The binder covers a largely nonpolar surface on the hydrogenase expression/formation protein HupF/HypC from Synergistales. This surface takes in the start of the target's chain, a pair of strands with the turn between them, and a helix edged with glutamates.

Target sequence: MCLAVPHELTELLPDHRARATAGTAQVTIRTDLLSEPRVGDVVLVHGGFAIERVHQEDQEELASLWEEVHRLAGR

The starting design is a three-helix minibinder of 86 residues: QSLRDIAREAAREQRRFIDGAGFRDESDLVRELARFIRRHLDELDDFLDDILRANPDASARSRRRLRRFGRFQRDAIERTLRRLRQ

Predicted starting complex, target first:
């Protein structure tokens, strides 16, 4: 099962790749679908690809919503 | 099965998709990605319903926040699928 979990880019890599974190998970993802990826970008990931950048005005809400999902799922 | 386990499984699938899939050209990559994403779009509501069933005493606020999360995800997925068909 694959979720579009919000990820924060932590390191840019060659060949349109980046390291990213989602909670405790760290993964390498493809950034081909993003224009000008940067460290600190928050993105939604599906199928190993960052599919959409989360704009700054939504980042706090999305992070809070993800924490709620994580809390409810981890009971 | 915890959400943490589900997220780890998804991350492993994504890693195999990137590292081991052996894509031959961009069209194959786009088709495989679109199929992969579309499969999980259909399961989004079931996933969120499962979380809510596991938490029958969740507050109205928590339920609204979970549904908000689902809407955000669904909207992003649908936008991406439209782009991938273009």
């Amino acid at each position: 099962m694959c979720l579009a979990v919000p990820h924060e880019l932590t390191e840019l890599l060659p060949d349109h790749r980046a390291r990213a974190t989602a909670g405790t998970a760290q993964v390498t993802i493809r950034t081909d679908l993003l224009s000008e990826p940067r460290v600190g970008d928050v993105v939604l990931v599906h199928g190993g690809f960052a599919i959409e950048r989360v704009h700054q005005e939504d980042q706090e809400e999305l992070a809070s919503l993800w924490e709620e999902v994580h809390r409810l799922a981890g009971r | 099965q915890s959400l943490r386990d589900i997220a780890r499984e998804a991350a492993r699938e994504q890693r195999r998709f990137i590292d081991g899939a052996g894509f031959r050209d961009e069209s194959d990559l786009v088709r495989e990605l679109a199929r992969f994403i579309r499969r999980h779009l259909d399961e989004l509501d079931d996933f969120l319903d499962d979380i809510l069933r596991a938490n029958p005493d969740a507050s109205a606020r928590s339920r609204r926040r979970l549904r908000r999360f689902g809407r955000f995800q669904r909207d992003a997925i649908e936008r991406t699928l439209r782009r991938l068909r273009q």

All structures here are computed, and so is every verdict on whether a swap helps, harms or preserves binding; nothing is measured. Swaps are always in the binder, and each trial builds on the current lead, the best design so far.

What happens on changing leucine 33 to tyrosine and phenylalanine 36 to aspartate? Both sit in the binder's second helix, the leucine against the target's Leu33 and Phe49, the phenylalanine against its Gly47.

Predicted binding is greatly improved, and this becomes the current lead. The binder shifts, and Tyr33 hydrogen bonds to the target's His46 while touching Gly47, Phe49 and Ile51. Asp36 has no steady partner. A ring with a polar tip plausibly suits this patch, though the trial does not separate the swaps.

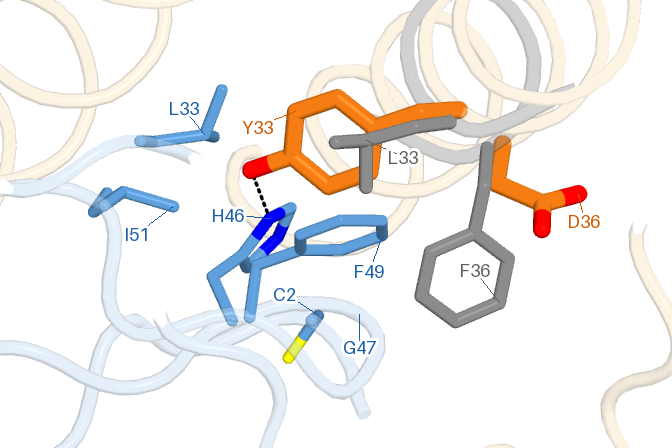
Leucine 33 to tyrosine and phenylalanine 36 to aspartate near target His46 and Phe49, with old side chains gray, new ones orange and target residues blue. The close-ups each come from a single predicted structure, whose polar contacts are dashed; the text counts only contacts that most of the models share.

How about arginine 4 to tryptophan with tyrosine 33 to isoleucine? Arg4, in the first helix, touches the target's Gly74, and Tyr33 bonds to its His46.

The pair is far inferior by the score and is dropped. In a shifted pose, Trp4 meets the target's Val5, Ala22 and Trp66, while Ile33 reaches only Phe49. The new packing may be poor compensation for the tyrosine's contacts.

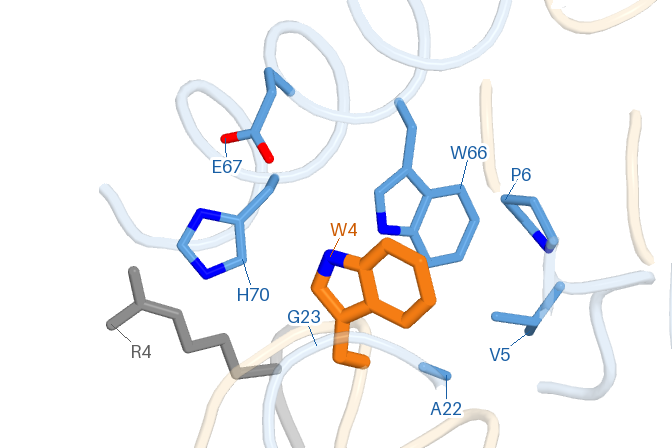
Arginine 4 to tryptophan near target Val5, Ala22 and Trp66, with the old binder overlaid on the new pose.

What comes of alanine 10 to glutamate plus leucine 44 to phenylalanine? Ala10, in the first helix, rests on the target's Met1, and Leu44, in the second, grazes its Cys2 and Leu3.

Together they are predicted to diminish binding sharply, so the lead stands. Glu10 bonds to the backbone of Met1 and Phe44 makes little contact. The binder moves, and its Gln14 loses hydrogen bonds to the target's backbone. Either larger side chain could be crowding the fit.

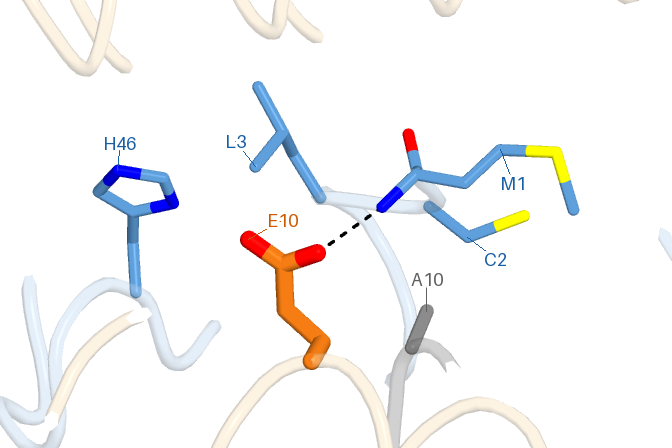
Alanine 10 to glutamate beside target Met1, Cys2 and Leu3.

And alanine 10 to arginine with arginine 65 to proline? Ala10 touches the target's Met1. Arg65, in the third helix, hydrogen bonds to the target's Ser64, lies against Leu65 and forms a salt bridge with Glu68.

By the model, this variant is much less likely to bind, and it is set aside. Arg10 hardly reaches Met1, and Pro65 keeps only the Leu65 contact. Lost polar bonds and proline's tendency to disrupt helices are both plausible causes, as is the bulk at position 10.

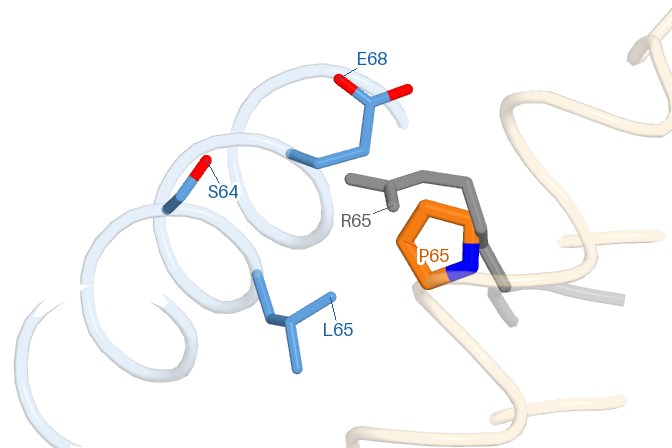
Arginine 65 to proline opposite target Ser64, Leu65 and Glu68.

What does histidine 40 to aspartate do? His40, in the second helix, touches the target's Cys2 and hydrogen bonds to its His46.

Predicted binding is essentially unchanged, and the lead keeps its histidine. Although the pose shifts, Asp40 preserves both interactions, which may be why either polar side chain serves.

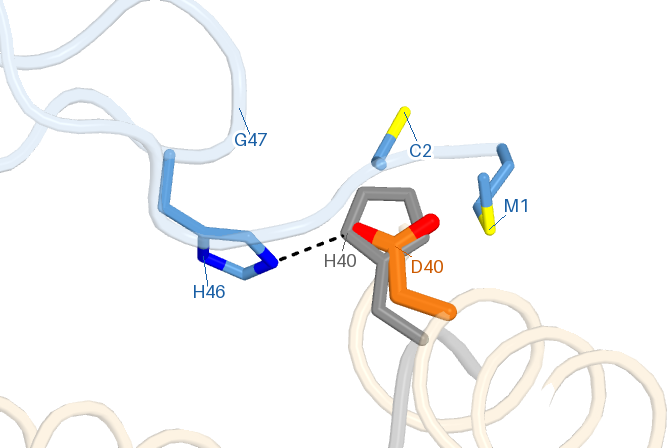
Histidine 40 to aspartate near target Cys2 and His46.

How does the design fare with tyrosine 33 to leucine and asparagine 55 to aspartate? Tyr33 covers the target's His46 and nearby residues, while Asn55, in a binder loop, bonds to the backbone of the target's Leu72.

Predicted binding is greatly reduced, and neither swap is kept. The binder shifts, Leu33 touches only the target's Phe49, and Asp55 just brushes Leu72. Both positions lose hydrogen bond donors, a likely cost even though the binder's Asp36 now bonds to His46.

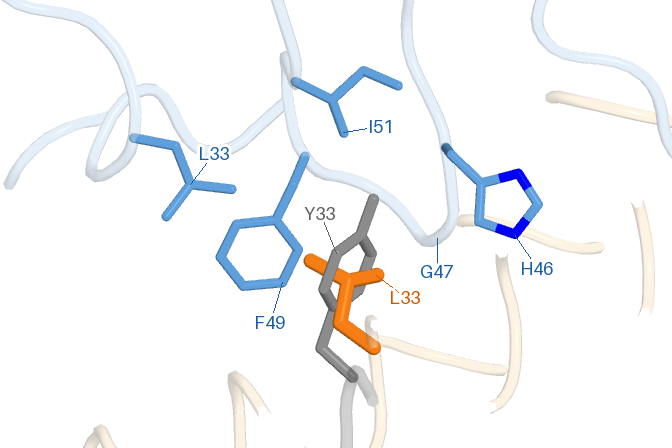
Tyrosine 33 to leucine by target His46, Phe49 and Ile51.

What follows from glutamine 73 to phenylalanine and arginine 79 to tyrosine, both in the third helix? Gln73 bonds to the backbone of the target's Ala4, and Arg79 pairs with its Glu52.

By the score, the result is far inferior, leaving the lead in place. In an altered pose, Phe73 adds contacts with the target's Leu44 and Leu62 but cannot bond to Ala4, and Tyr79 scarcely meets Glu52. Extra nonpolar contact seems not to replace a hydrogen bond and a salt bridge.

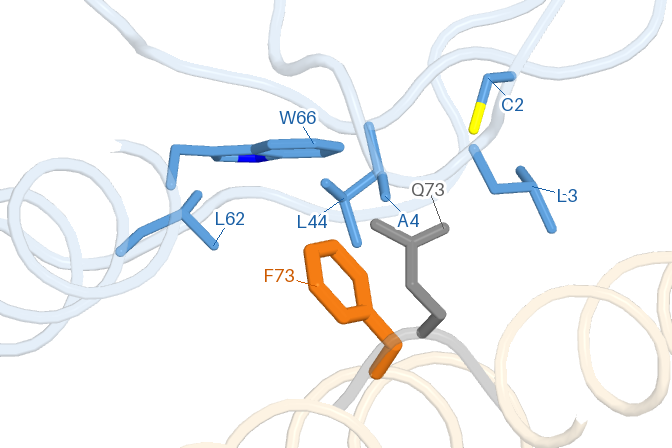
Glutamine 73 to phenylalanine among target Leu3, Ala4, Leu44 and Leu62.

What about arginine 65 to asparagine by itself? The arginine spans the target's Ser64, Leu65 and Glu68.

This swap is predicted to diminish binding and is not adopted. Asn65 touches Glu68, but the salt bridge and the bonds to Ser64 are gone. The position appears to benefit from arginine's reach and positive charge, which proline also lacks.

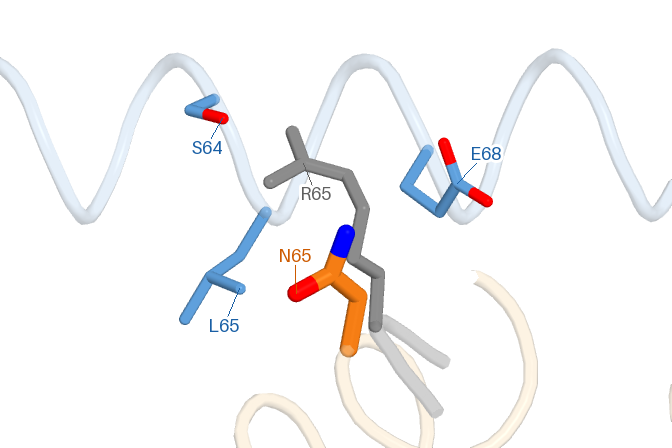
Arginine 65 to asparagine facing target Ser64, Leu65 and Glu68.

What is the effect of isoleucine 18 to alanine? Ile18, in the first helix, lies against the target's Val27, Thr28, Ile29 and Gly48.

The design is more likely to bind, by the model, and takes over as the current lead. Ala18 touches only Thr28, while along the same helix Ile6 gains contact with the target's Met1 and Leu3. Alanine favors helices and may let this one settle better, but the contacts alone do not explain the gain.

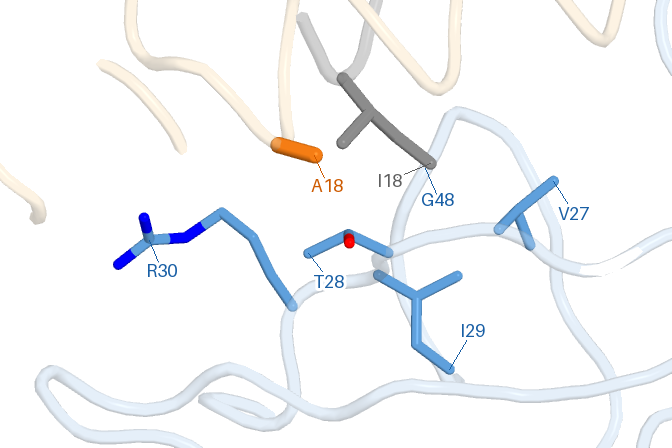
Isoleucine 18 to alanine next to target Val27, Thr28 and Ile29.

Where do leucine 3 to isoleucine and phenylalanine 69 to tyrosine take the design? The leucine, in the first helix, meets the target's Val69, His70 and Ala73. The phenylalanine, in the third, sits against its Leu65, Trp66 and Val69.

Predicted binding is sharply reduced, so both are discarded. Ile3 retains only Ala73, while Tyr69 keeps the ring's contacts and bonds to the backbone of the target's Ala4. Thinner packing at position 3 or the cost of burying a hydroxyl could be responsible.

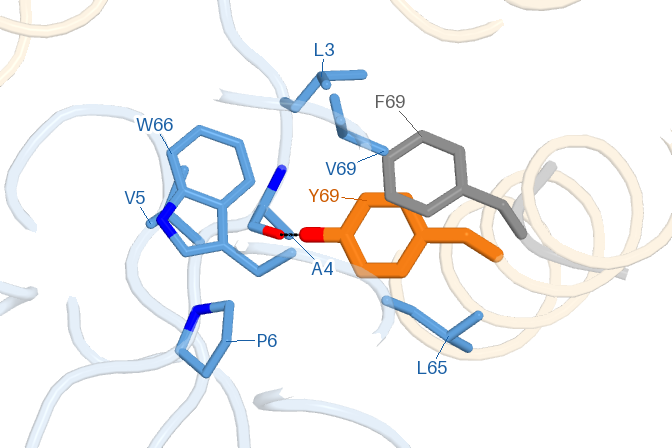
Phenylalanine 69 to tyrosine among target Ala4, Leu65, Trp66 and Val69.

How does serine 62 to glutamate compare? Ser62, in the third helix, hydrogen bonds to the target's Glu68 and Arg71.

It is about level by the score, and the serine stays. Glu62 forms a salt bridge with Arg71 but also sits near the negative Glu68, so attraction and repulsion may cancel.

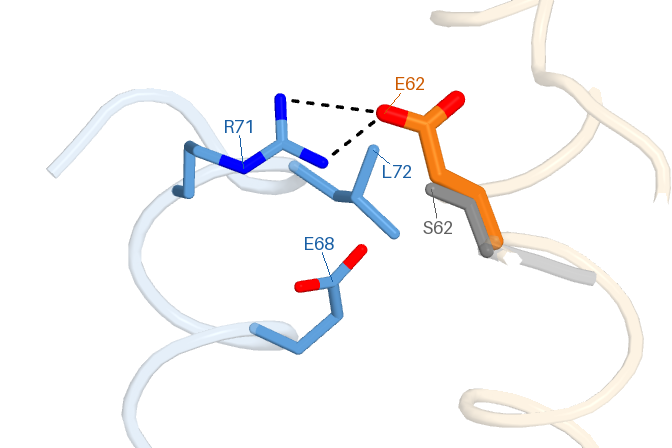
Serine 62 to glutamate beside target Glu68 and Arg71.

What if the swaps are isoleucine 6 to methionine and phenylalanine 47 to methionine? Both residues touch the target's Met1 and Leu3, and Phe47, in the second helix, also reaches its Val69.

Predicted binding is about the same, and the lead is retained. Met6 keeps the Met1 contact and Met47 the Leu3 contact. Flexible nonpolar side chains seem adequate here, even with fewer partners.

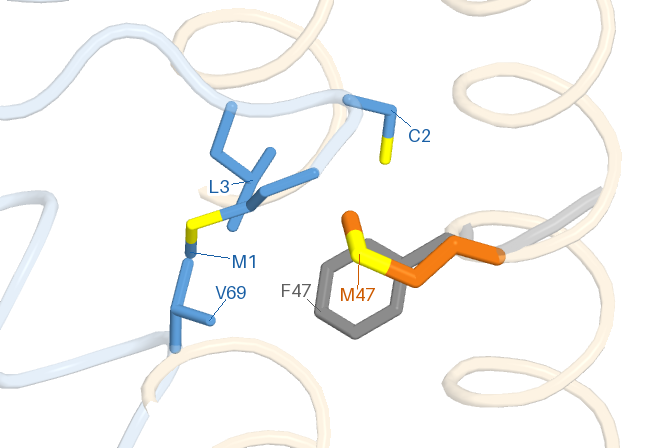
Phenylalanine 47 to methionine near target Met1, Leu3 and Val69.

What results from phenylalanine 69 to tyrosine with threonine 80 to serine? Phe69 faces the target's helix, and Thr80, farther along the binder's third helix, rests on the target's Ile51.

The model rates this design much less likely to bind, and it goes no further. Tyr69 again bonds to the target's Ala4, while Ser80, lacking threonine's methyl group, only skims Ile51. Two large losses with Tyr69 suggest that its hydroxyl is unwelcome, though neither trial isolates it.

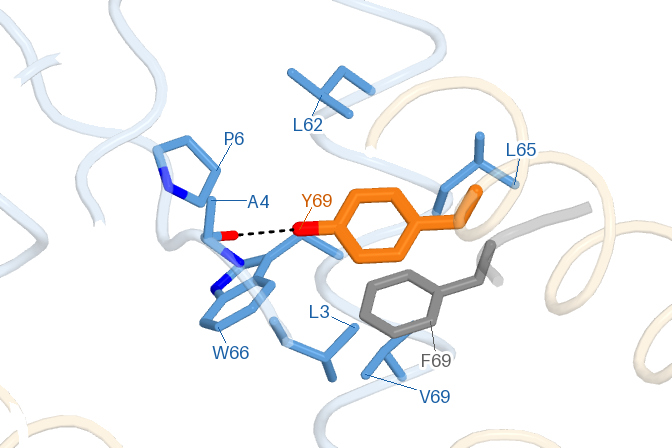
Phenylalanine 69 to tyrosine with target Leu3, Ala4, Leu62 and Trp66.

And histidine 40 to aspartate together with isoleucine 77 to leucine? His40 contacts the target's Cys2 and His46, and Ile77, in the third helix, also leans on His46.

The combination is predicted to boost binding and becomes the current lead. Asp40 holds the His46 bond, adds one to the backbone of Cys2 and touches the target's Met1. Leu77 still meets His46. Aspartate alone makes little difference on an earlier lead, so the gain may come from leucine's fit, or from Asp40 in its new surroundings.

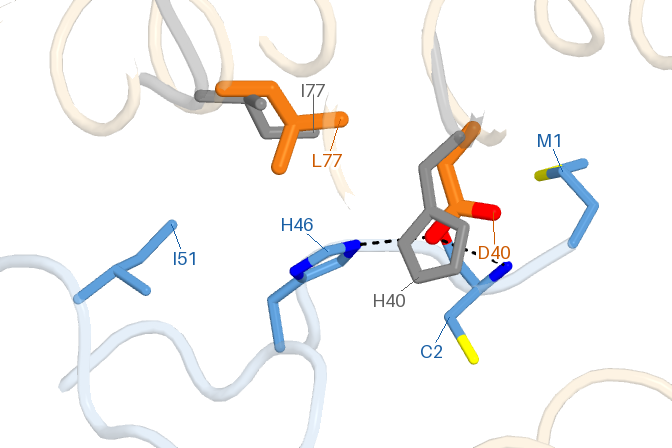
Histidine 40 to aspartate and isoleucine 77 to leucine around target Met1, Cys2 and His46.

How do tyrosine 33 to phenylalanine and phenylalanine 72 to methionine play out? Tyr33 bonds to both the side chain and backbone of the target's His46. Phe72, in the third helix, covers the target's Leu44 and Leu62.

This variant is inferior by the score and is not carried forward. Phe33 preserves the ring packing without the hydrogen bonds, and Met72 makes only glancing contact. Either loss could account for the drop.

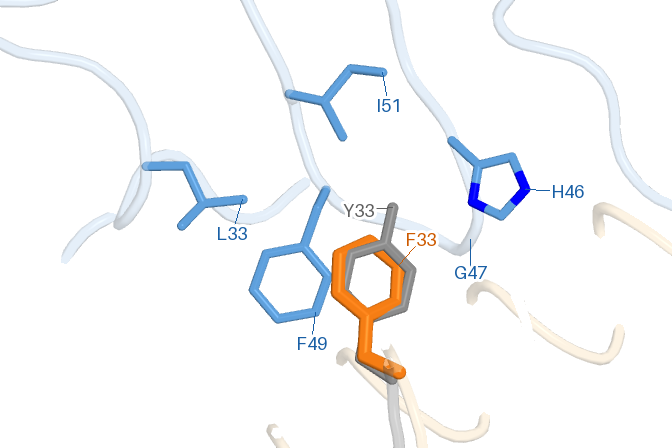
Tyrosine 33 to phenylalanine against target His46, Phe49 and Ile51.

What happens with alanine 18 to leucine and tyrosine 33 to leucine? Ala18 now only brushes the target around Thr28 and Arg30, while Tyr33 engages its His46 and Phe49.

Predicted binding is reduced, and the lead holds. Leu18 reaches the target's Arg30, but the binder's Leu33 keeps only Phe49. Losing His46 is a likely cause, and renewed bulk at position 18 may contribute.

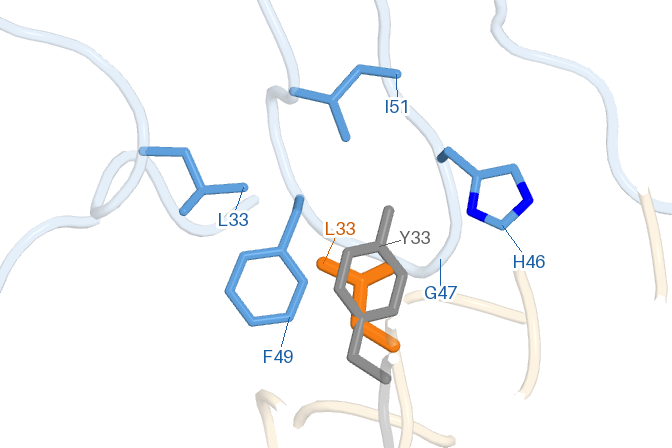
Tyrosine 33 to leucine near target His46, Gly47 and Phe49.

The best design overall carries Ala18, Tyr33, Asp36, Asp40 and Leu77. It is far superior to the start by the score, and its interface is predicted with confidence.

Its sequence is: QSLRDIAREAAREQRRFADGAGFRDESDLVREYARDIRRDLDELDDFLDDILRANPDASARSRRRLRRFGRFQRDALERTLRRLRQ

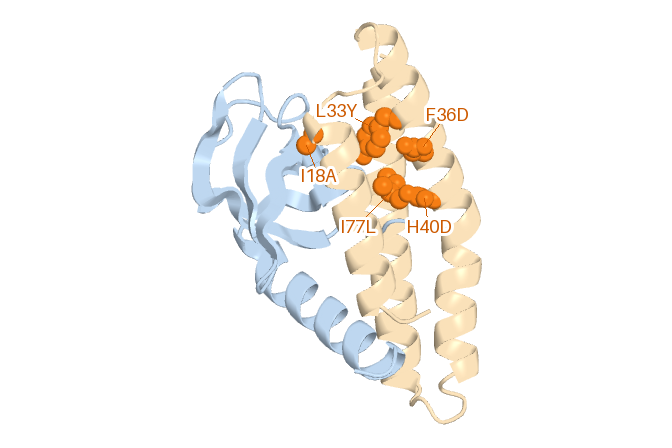
The whole final complex, with the target pale blue, the binder pale orange and side chains that differ from the start as orange spheres.

What, then, does this target want from a binder?

The predictions favor surrounding the target's His46 with a tyrosine at binder position 33, a hydrogen bonding residue such as aspartate at 40, and a nonpolar one such as leucine at 77. Every variant that gives up Tyr33 fares worse, although each carries a second swap. On the binder's third helix, they favor Phe69 and Phe72 against the nonpolar surface, with long, positive Arg65 reaching the target's Ser64 and Glu68. The binder's Asn55 and Gln73 bond to the target's backbone, its Arg79 pairs with the target's Glu52, and its Thr80 covers the target's Ile51, though these are tested only in paired swaps.

Small side chains are favored at binder position 18 and probably at 10, while 6 and 47 tolerate methionine and 62 tolerates glutamate. The predictions argue against shortening Arg65 and, less directly, against adding a hydroxyl at 69 or trading polar bonds for aromatic bulk at 73 and 79.